User: A loop phenylalanine borders a sheet dotted with histidines on my target, the S-adenosylmethionine decarboxylase proenzyme of Enterobacterales. I have a 63-residue minibinder for that surface.

Target sequence: MLTDKKDSSGFSFNGNHVFAEFYGVEDSLLNDENYLSEIMRNAVEVCGATILNETSHKFYPEGVTTLLLLSESHASIHTYPSHTAAFVDIFTCGDCDPKVAIQQIEKALKPKKVHSTCIIRGETNND

Starting binder sequence: SEELLQETRRELEGNFTPYETRFAMEIAEDIARNAKSEGEAELLIRIAAGSFARDFRWMRANQ

This is the structural model for those sequences.
């Protein structure tokens, strides 16, 4: 790590990185670019993150990617309607708990199955 | 911005199949057109590429 555990701003360089896979999601939701953007914005805002930029792209013939640049990190969703799946990636460095964000997204997407993994990043002694 | 896209393509080609690279380049091109700055574009493209890398591996292994 180039910096110590805290810098001059009092900021600690640690973050929670959650990877979530949502299966069995209705196709219409996975192609709804505006709804997916709304879901992602609400999810990160509920956990306290500040959104700096949002971009989204609708693929032909199907599928949506939404990316959020946050003041301390990022969030993304990629949808794969032919697989009835959505993959979410949320990394937060502040007080935002990405598990809270994942719960919001799960409620909105109503998947049949969810798999998620949470990793703490910024630890120099862990491989 | 054309330089950013050329660099992006080279990096993706080192890690992805030609099809996966074309897929990821669609979002990269859109980001480059709409970002407020070259720095913002580069950062968003890196985020997208990282997240796609996991998805493509999953697709090859599970579906």
């Amino acid at each position: 790590m180039l910096t110590d555990k805290k810098d001059s701003s009092g900021f600690s360089f640690n973050g929670n990185h959650v990877f979530a896979e949502f299966y069995g999601v209705e196709d219409s939701l996975l192609n709804d670019e505006n709804y997916l953007s709304e879901i992602m914005r609400n999810a990160v805002e509920v956990c306290g993150a500040t959104i700096l930029n949002e971009t989204s792209h609708k693929f032909y013939p199907e599928g949506v990617t939404t990316l959020l640049l946050l003041s301390e990190s990022h969030a993304s969703i990629h949808t794969y309607p032919s697989h009835t799946a959505a993959f979410v990636d949320i990394f937060t460095c502040g007080d935002c708990d990405p598990k809270v964000a994942i719960q919001q997204i799960e409620k909105a997407l109503k998947p049949k199955k969810v798999h998620s993994t949470c990793i703490i990043r910024g630890e120099t002694n862990n491989d | 911005s054309e330089e950013l896209l050329q660099e992006t393509r080279r990096e993706l080609e080192g890690n992805f199949t030609p099809y996966e690279t074309r897929f990821a380049m669609e979002i990269a091109e859109d980001i480059a057109r709409n970002a407020k700055s070259e720095g913002e574009a580069e950062l968003l493209i890196r985020i997208a590429a990282g997240s796609f890398a996991r998805d493509f591996r999953w697709m090859r292994a599970n579906q």

How do the two fit together?

Model: The binder's second helix lies along the target's Thr55, His57 and Phe59, while its third crosses the sheet over Leu67, His78, Tyr80 and Phe87. All structures and outcomes here come from computational predictions of the interface, not from measurements. Each design is compared with the parent sequence, meaning the best one so far.

User: The binder's Gln63, in its terminal loop, only grazes the target's His83. Is binding diminished in the Q63T design?

Model: No, predicted binding is undiminished. Threonine stays just as marginally in touch with His83, so this position probably contributes little. The parent sequence stands.

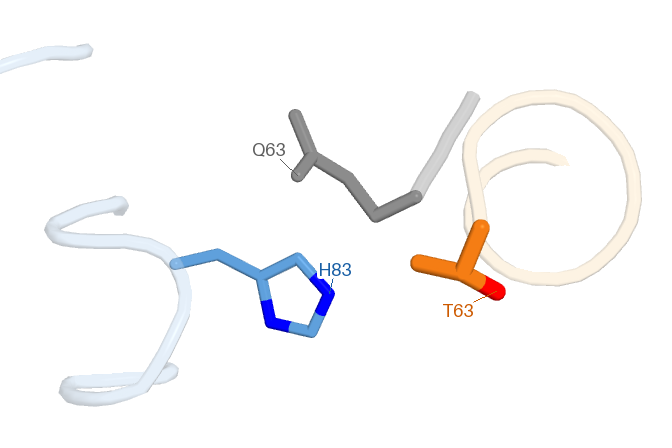
Q63T beside the target's His83, with the old side chain gray, the new one orange and target residues blue. Throughout, dashed lines are the polar contacts of just the one model drawn; the text counts only contacts that most of the models share.

User: Asp30, on the binder's second helix, hydrogen bonds to the target's His57. I'm deciding whether to order D30N. Does it bind better or worse?

Model: Neither; it is predicted to be about the same and is not kept. Asparagine merely brushes the target's Thr55, Ser56 and His57, which suggests that the aspartate's charge and hydrogen bond bring little net benefit.

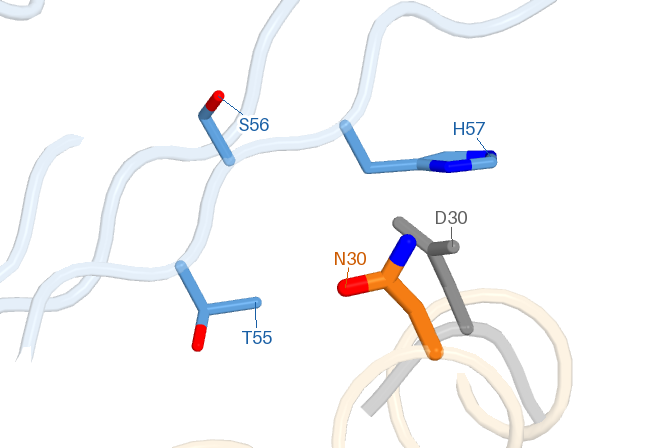
D30N with the target's Thr55, Ser56 and His57.

User: Leu43, on the binder's third helix, rests against the target's Leu69. True or false: L43V makes it a weaker binder.

Model: False; computed binding barely shifts. The shorter valine hardly reaches Leu69, so that contact seems dispensable. Leucine stays.

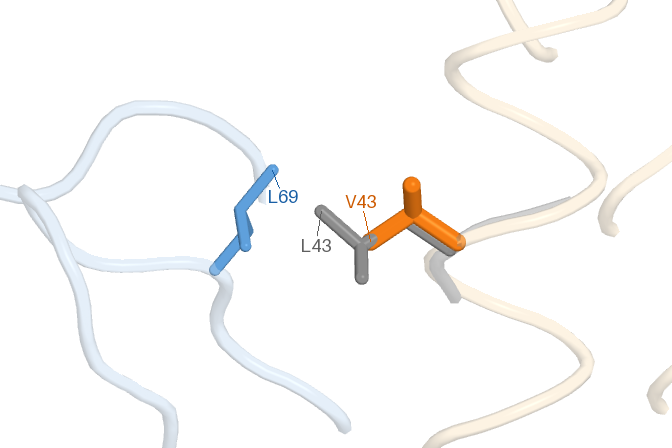
L43V next to the target's Leu69.

User: Return to the binder's Asp30 and its hydrogen bond with the target's His57. Explain briefly how D30K changes binding.

Model: It boosts predicted binding, and this design becomes the parent sequence. Lysine lies along the target's Thr55 and His57, hydrogen bonding to His57 and the backbone of Ser56, although the binder's Ser51 loses its packing against His78. Since removing the negative charge with asparagine makes no clear difference, the gain plausibly comes from lysine's reach and its amino group.

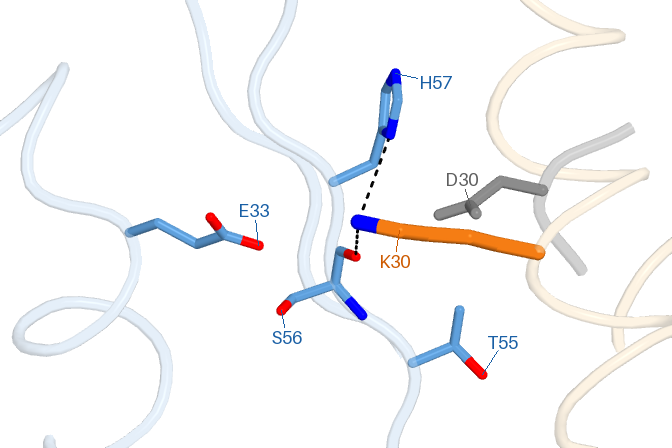
D30K with the target's Glu33, Thr55, Ser56 and His57.

User: Phe23, on the binder's second helix, leans on the target's Phe59. True or false: F23M would outperform the parent sequence.

Model: True, it is expected to, and the mutation is carried forward. Methionine still meets Phe59. The binder's Ile27 gains contact with the target's Leu67, while its Ile31 and Trp58 part from Leu67 and His83, respectively. A flexible side chain may settle against the target's loop more easily than a rigid ring.

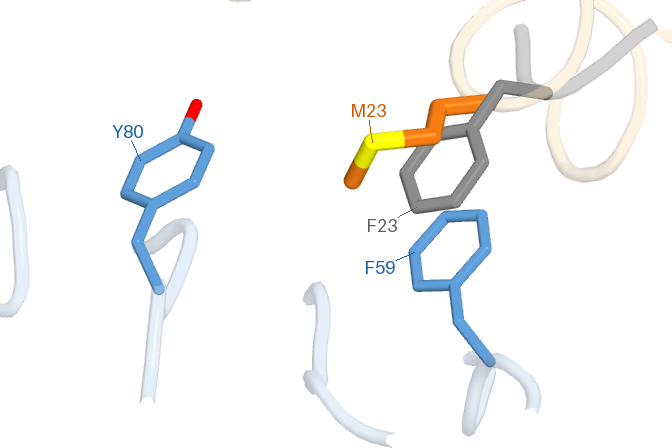
F23M near the target's Phe59 and Tyr80.

User: Ser51, on the binder's third helix, hydrogen bonds to the target's His78. Does S51H diminish binding?

Model: No, modelled binding holds level, and serine remains. Histidine hydrogen bonds to the target's Ser76, His78 and Asp89, but packing shifts elsewhere: the binder's Leu44 gains the target's Leu67, for example, as its Ile27 and Ala48 lose it. Those shifts, or the cost of stripping water from polar groups, may cancel the new bonds.

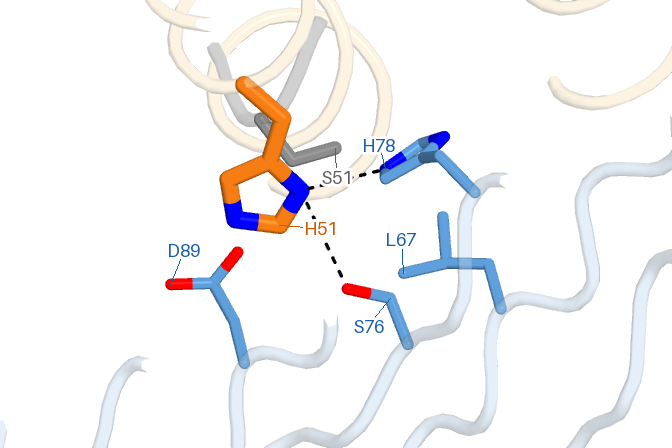
S51H among the target's Leu67, Ser76, His78 and Asp89.

User: Leu44, on the binder's third helix, contacts the target's Asn53 and Leu69. If I order L44A, should I expect better or worse binding?

Model: Neither; the prediction is about the same, so the parent sequence is unchanged. Alanine still touches Leu69, though the binder's Ile27 and Ala48 come away from the target's Leu67. Leucine's extra bulk appears optional here.

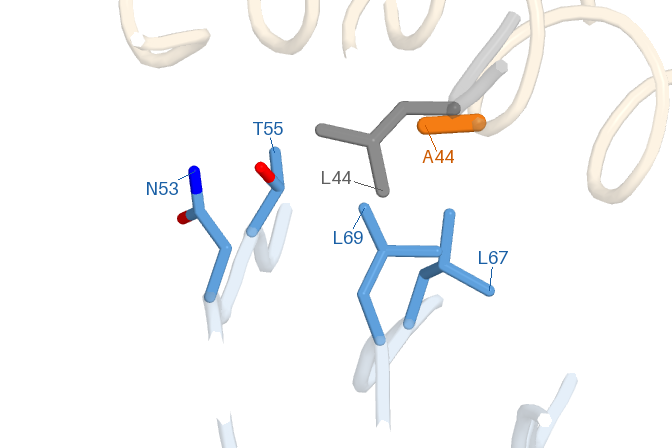
L44A with the target's Asn53, Thr55, Leu67 and Leu69.

User: Glu26, on the binder's second helix, hydrogen bonds to the target's His57 and lies against both it and Phe59. True or false: E26P weakens binding.

Model: True, predicted binding becomes far weaker, and the mutation is dropped. Proline touches His57 but gives up the hydrogen bond and the Phe59 contact. It also lacks the backbone amide hydrogen that a helix relies on, so strain may add to the loss.

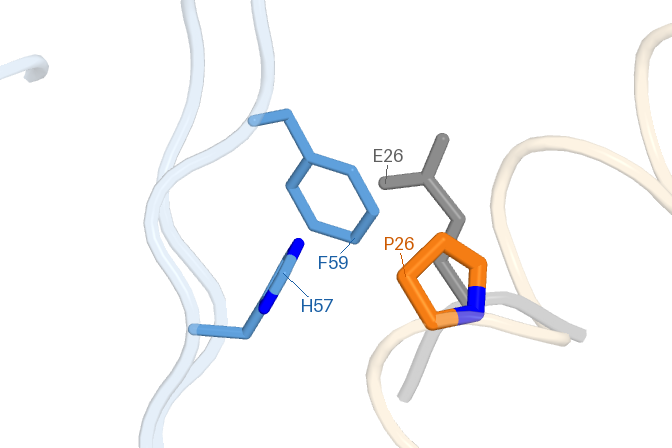
E26P beside the target's His57 and Phe59.

User: Met59, late in the binder's third helix, sits against the target's Tyr80 and Phe87. What does M59V do?

Model: It erodes computed binding, so methionine stays. Valine retains Tyr80 but loses Phe87, and new contacts from the binder's Asp55 and Trp58 do not compensate. A short, beta-branched side chain probably covers this aromatic patch less well, and it is generally less suited to a helix.

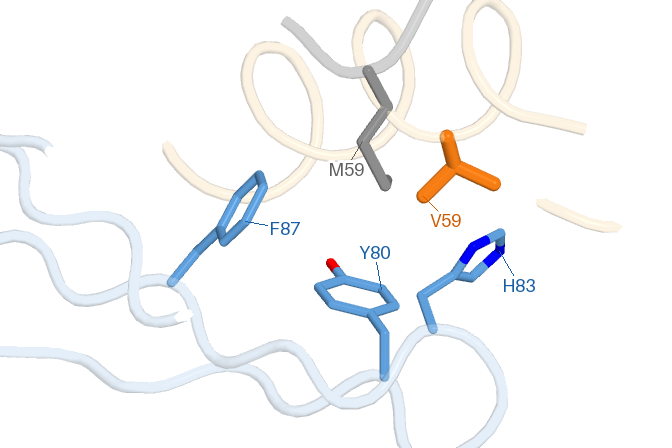
M59V with the target's Tyr80, His83 and Phe87.

User: Arg54, on the binder's third helix, rests on the target's Phe19 and forms a salt bridge with Asp89. True or false: R54W would beat the parent sequence.

Model: False, it is predicted to underperform and is set aside. Tryptophan keeps the Phe19 contact but has no charge to pair with Asp89, the likeliest cause. The binder's Glu40 also loses its hydrogen bond to the target's Asn53.

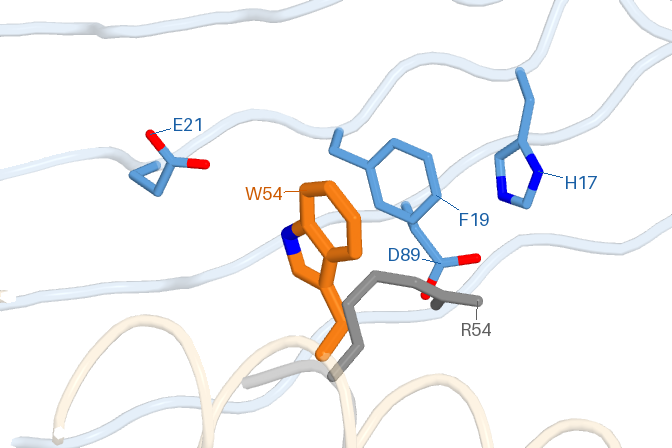
R54W among the target's His17, Phe19, Glu21 and Asp89.

User: Ile27, on the binder's second helix, nestles among the target's Thr55, His57, Thr65 and Leu67. Is binding diminished with I27F?

Model: No, it is greatly enhanced in the prediction, and I27F joins D30K and F23M in the parent sequence. Phenylalanine keeps those partners and adds Ser56. The binder's Lys30, Leu44 and Ser51 also gain packing against the target's Ser56, Leu67 and His78, respectively, while its Ala48 draws back from Leu67. The broad ring likely fills the space over the sheet more completely.

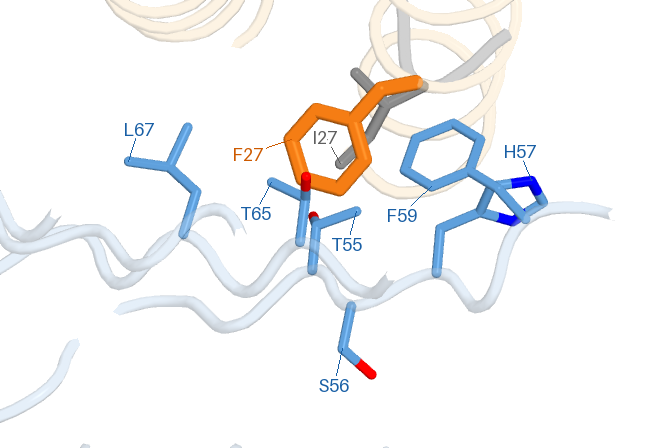
I27F with the target's Thr55, Ser56, His57, Phe59, Thr65 and Leu67.

User: Phe52, on the binder's third helix, presses against the target's Phe59, Thr65 and His78. I'm considering ordering F52L. Is it better or worse?

Model: Much worse; predicted binding drops sharply, so phenylalanine is retained. Leucine holds only His78, and the binder's Lys30 loses its hydrogen bond to the target's His57. Leucine seems too small to span the gap between sheet and loop.

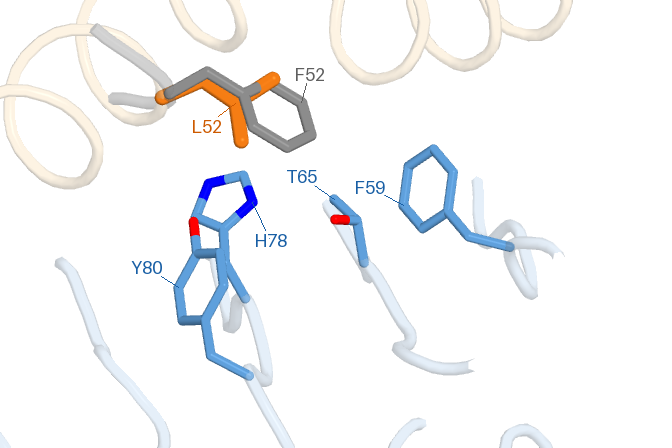
F52L amid the target's Phe59, Thr65, His78 and Tyr80.

User: Take the same binder Phe52, against the target's Phe59, Thr65 and His78. True or false: F52I gives a weaker binder.

Model: True, it is modelled as far weaker and is also discarded. Isoleucine likewise keeps only His78, and the same Lys30 hydrogen bond disappears. Together these designs suggest that hydrophobicity is not enough without the ring's size and flat shape.

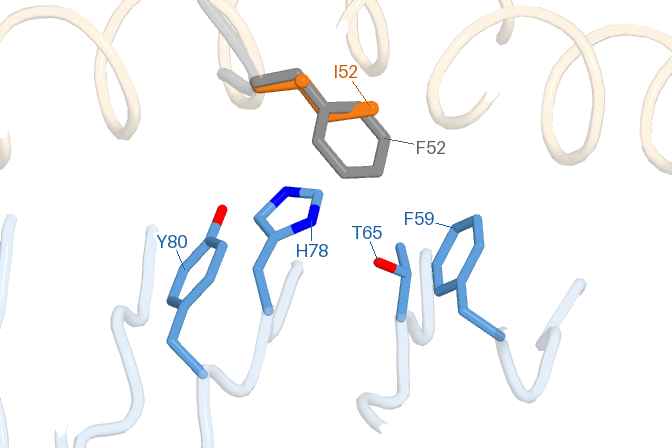
F52I amid the target's Phe59, Thr65, His78 and Tyr80.

User: Asp55, on the binder's third helix, hydrogen bonds to the target's Tyr80 and touches both it and Phe87. Briefly, how does D55H change binding?

Model: It erodes predicted binding, and aspartate stays. Histidine contacts the target's His78 and Phe87 but leaves Tyr80. Further along the helix, the binder's Glu40 parts from the target's Asn53 and Leu69 as its neighbours gain some packing. Losing the bond to the tyrosine hydroxyl is a plausible cause.

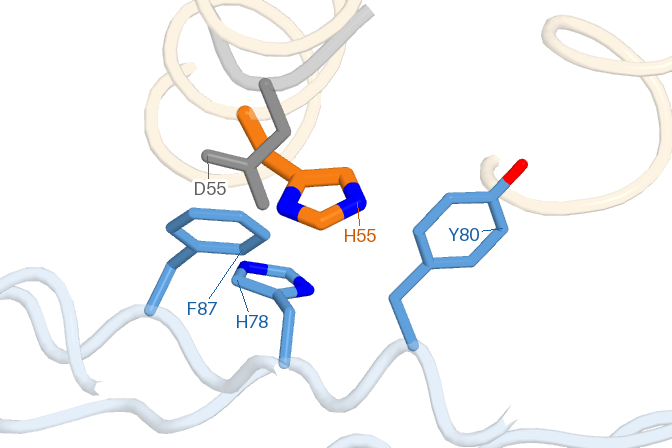
D55H near the target's His78, Tyr80 and Phe87.

User: Ala48, on the binder's third helix, now only skims the target's Leu67. True or false: A48L would outperform the parent sequence.

Model: False, it is expected to fall far short and is not adopted. Leucine does reach Leu67, and some other contacts form, but the binder's Lys30 loses packing against the target's Thr55 and Ser56, and its Ile31 against Thr55. The added bulk may wedge part of the second helix away from that strand.

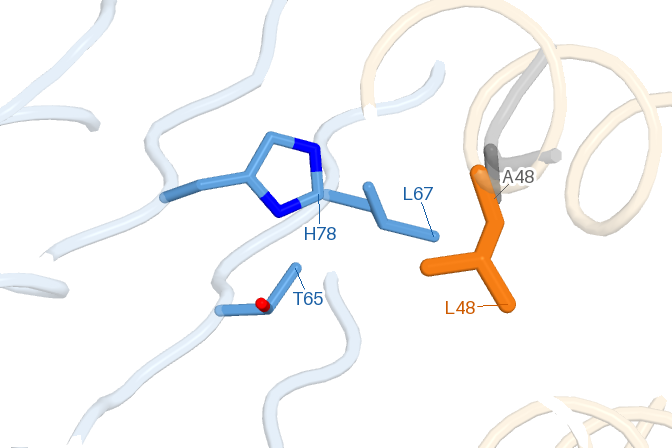
A48L with the target's Thr65, Leu67 and His78.

User: Ile47, on the binder's third helix, lies against the target's His74. Is binding reduced by I47Q?

Model: No, computed binding is about equal, leaving the parent sequence as it is. Glutamine also meets His74. The binder's Asn34 gains hydrogen bonds to the target's Asn53, Glu54 and Thr55, while its Glu26 and Glu40 lose packing against Phe59 and Asn53, respectively. These changes may offset each other.

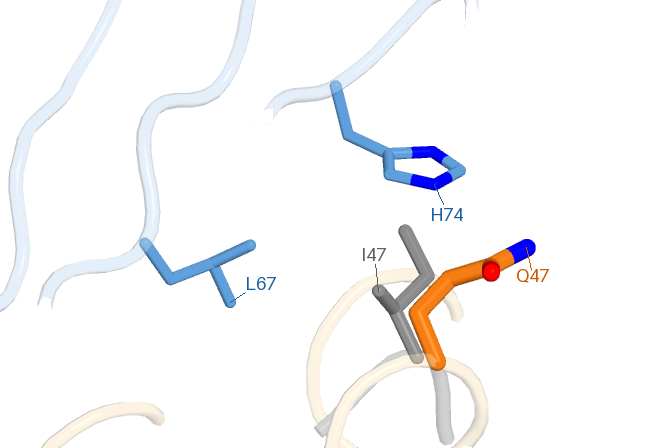
I47Q beside the target's Leu67 and His74.

User: In the current parent sequence, the binder's Met59 contacts the target's Tyr80 and His83. Would an M59F design bind better or worse if I order it?

Model: Neither; it is predicted to bind about as well, so methionine remains. The ring keeps those contacts and adds the target's Phe87 without clear benefit. Given the valine result, this position seems to need a large hydrophobic side chain, aromatic or not.

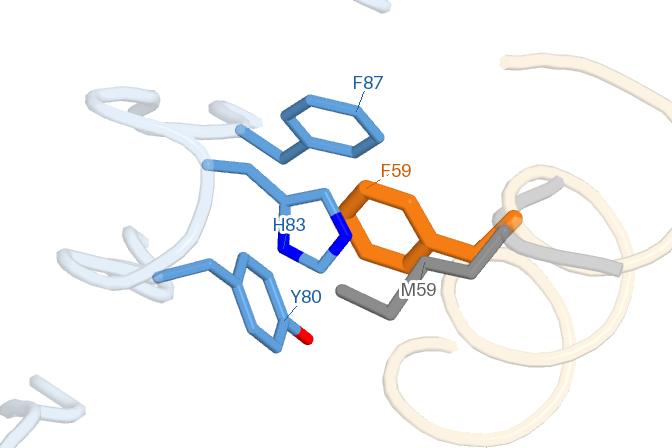
M59F with the target's Tyr80, His83 and Phe87.

User: Which design ranks highest overall?

Model: The one carrying F23M, I27F and D30K. It is predicted to bind far better than the starting sequence, and its interface is modelled with confidence.

Its sequence is: SEELLQETRRELEGNFTPYETRMAMEFAEKIARNAKSEGEAELLIRIAAGSFARDFRWMRANQ

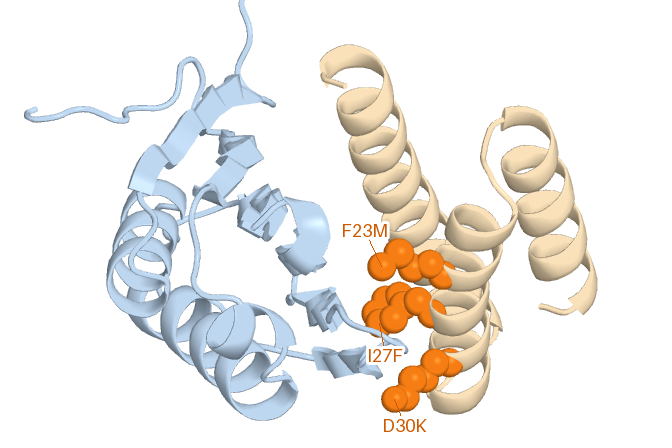
The whole final complex, with the target pale blue, the binder pale orange and the side chains from F23M, I27F and D30K as orange spheres.

User: What does this target want from a binder?

Model: The predictions favor aromatic rings at binder positions 27 and 52, the first covering the target's Thr55, His57, Thr65 and Leu67, the second bridging its Phe59 and His78. On the binder's second helix, they also favor a flexible Met23 against the target's Phe59, with Glu26 and a long Lys30 hydrogen bonding to its His57. On the third, they favor Arg54 paired with the target's Asp89, Asp55 bonded to its Tyr80, and methionine or phenylalanine at binder position 59.

Binder positions 43, 44, 47, 51 and 63 tolerate the mutations tried, and extra hydrogen bonds alone do not ensure a predicted gain. Within the binder, the predictions argue against proline at 26, leucine's bulk at 48, aliphatic replacements at 52, valine at 59, and giving up the polar pairings at 54 and 55.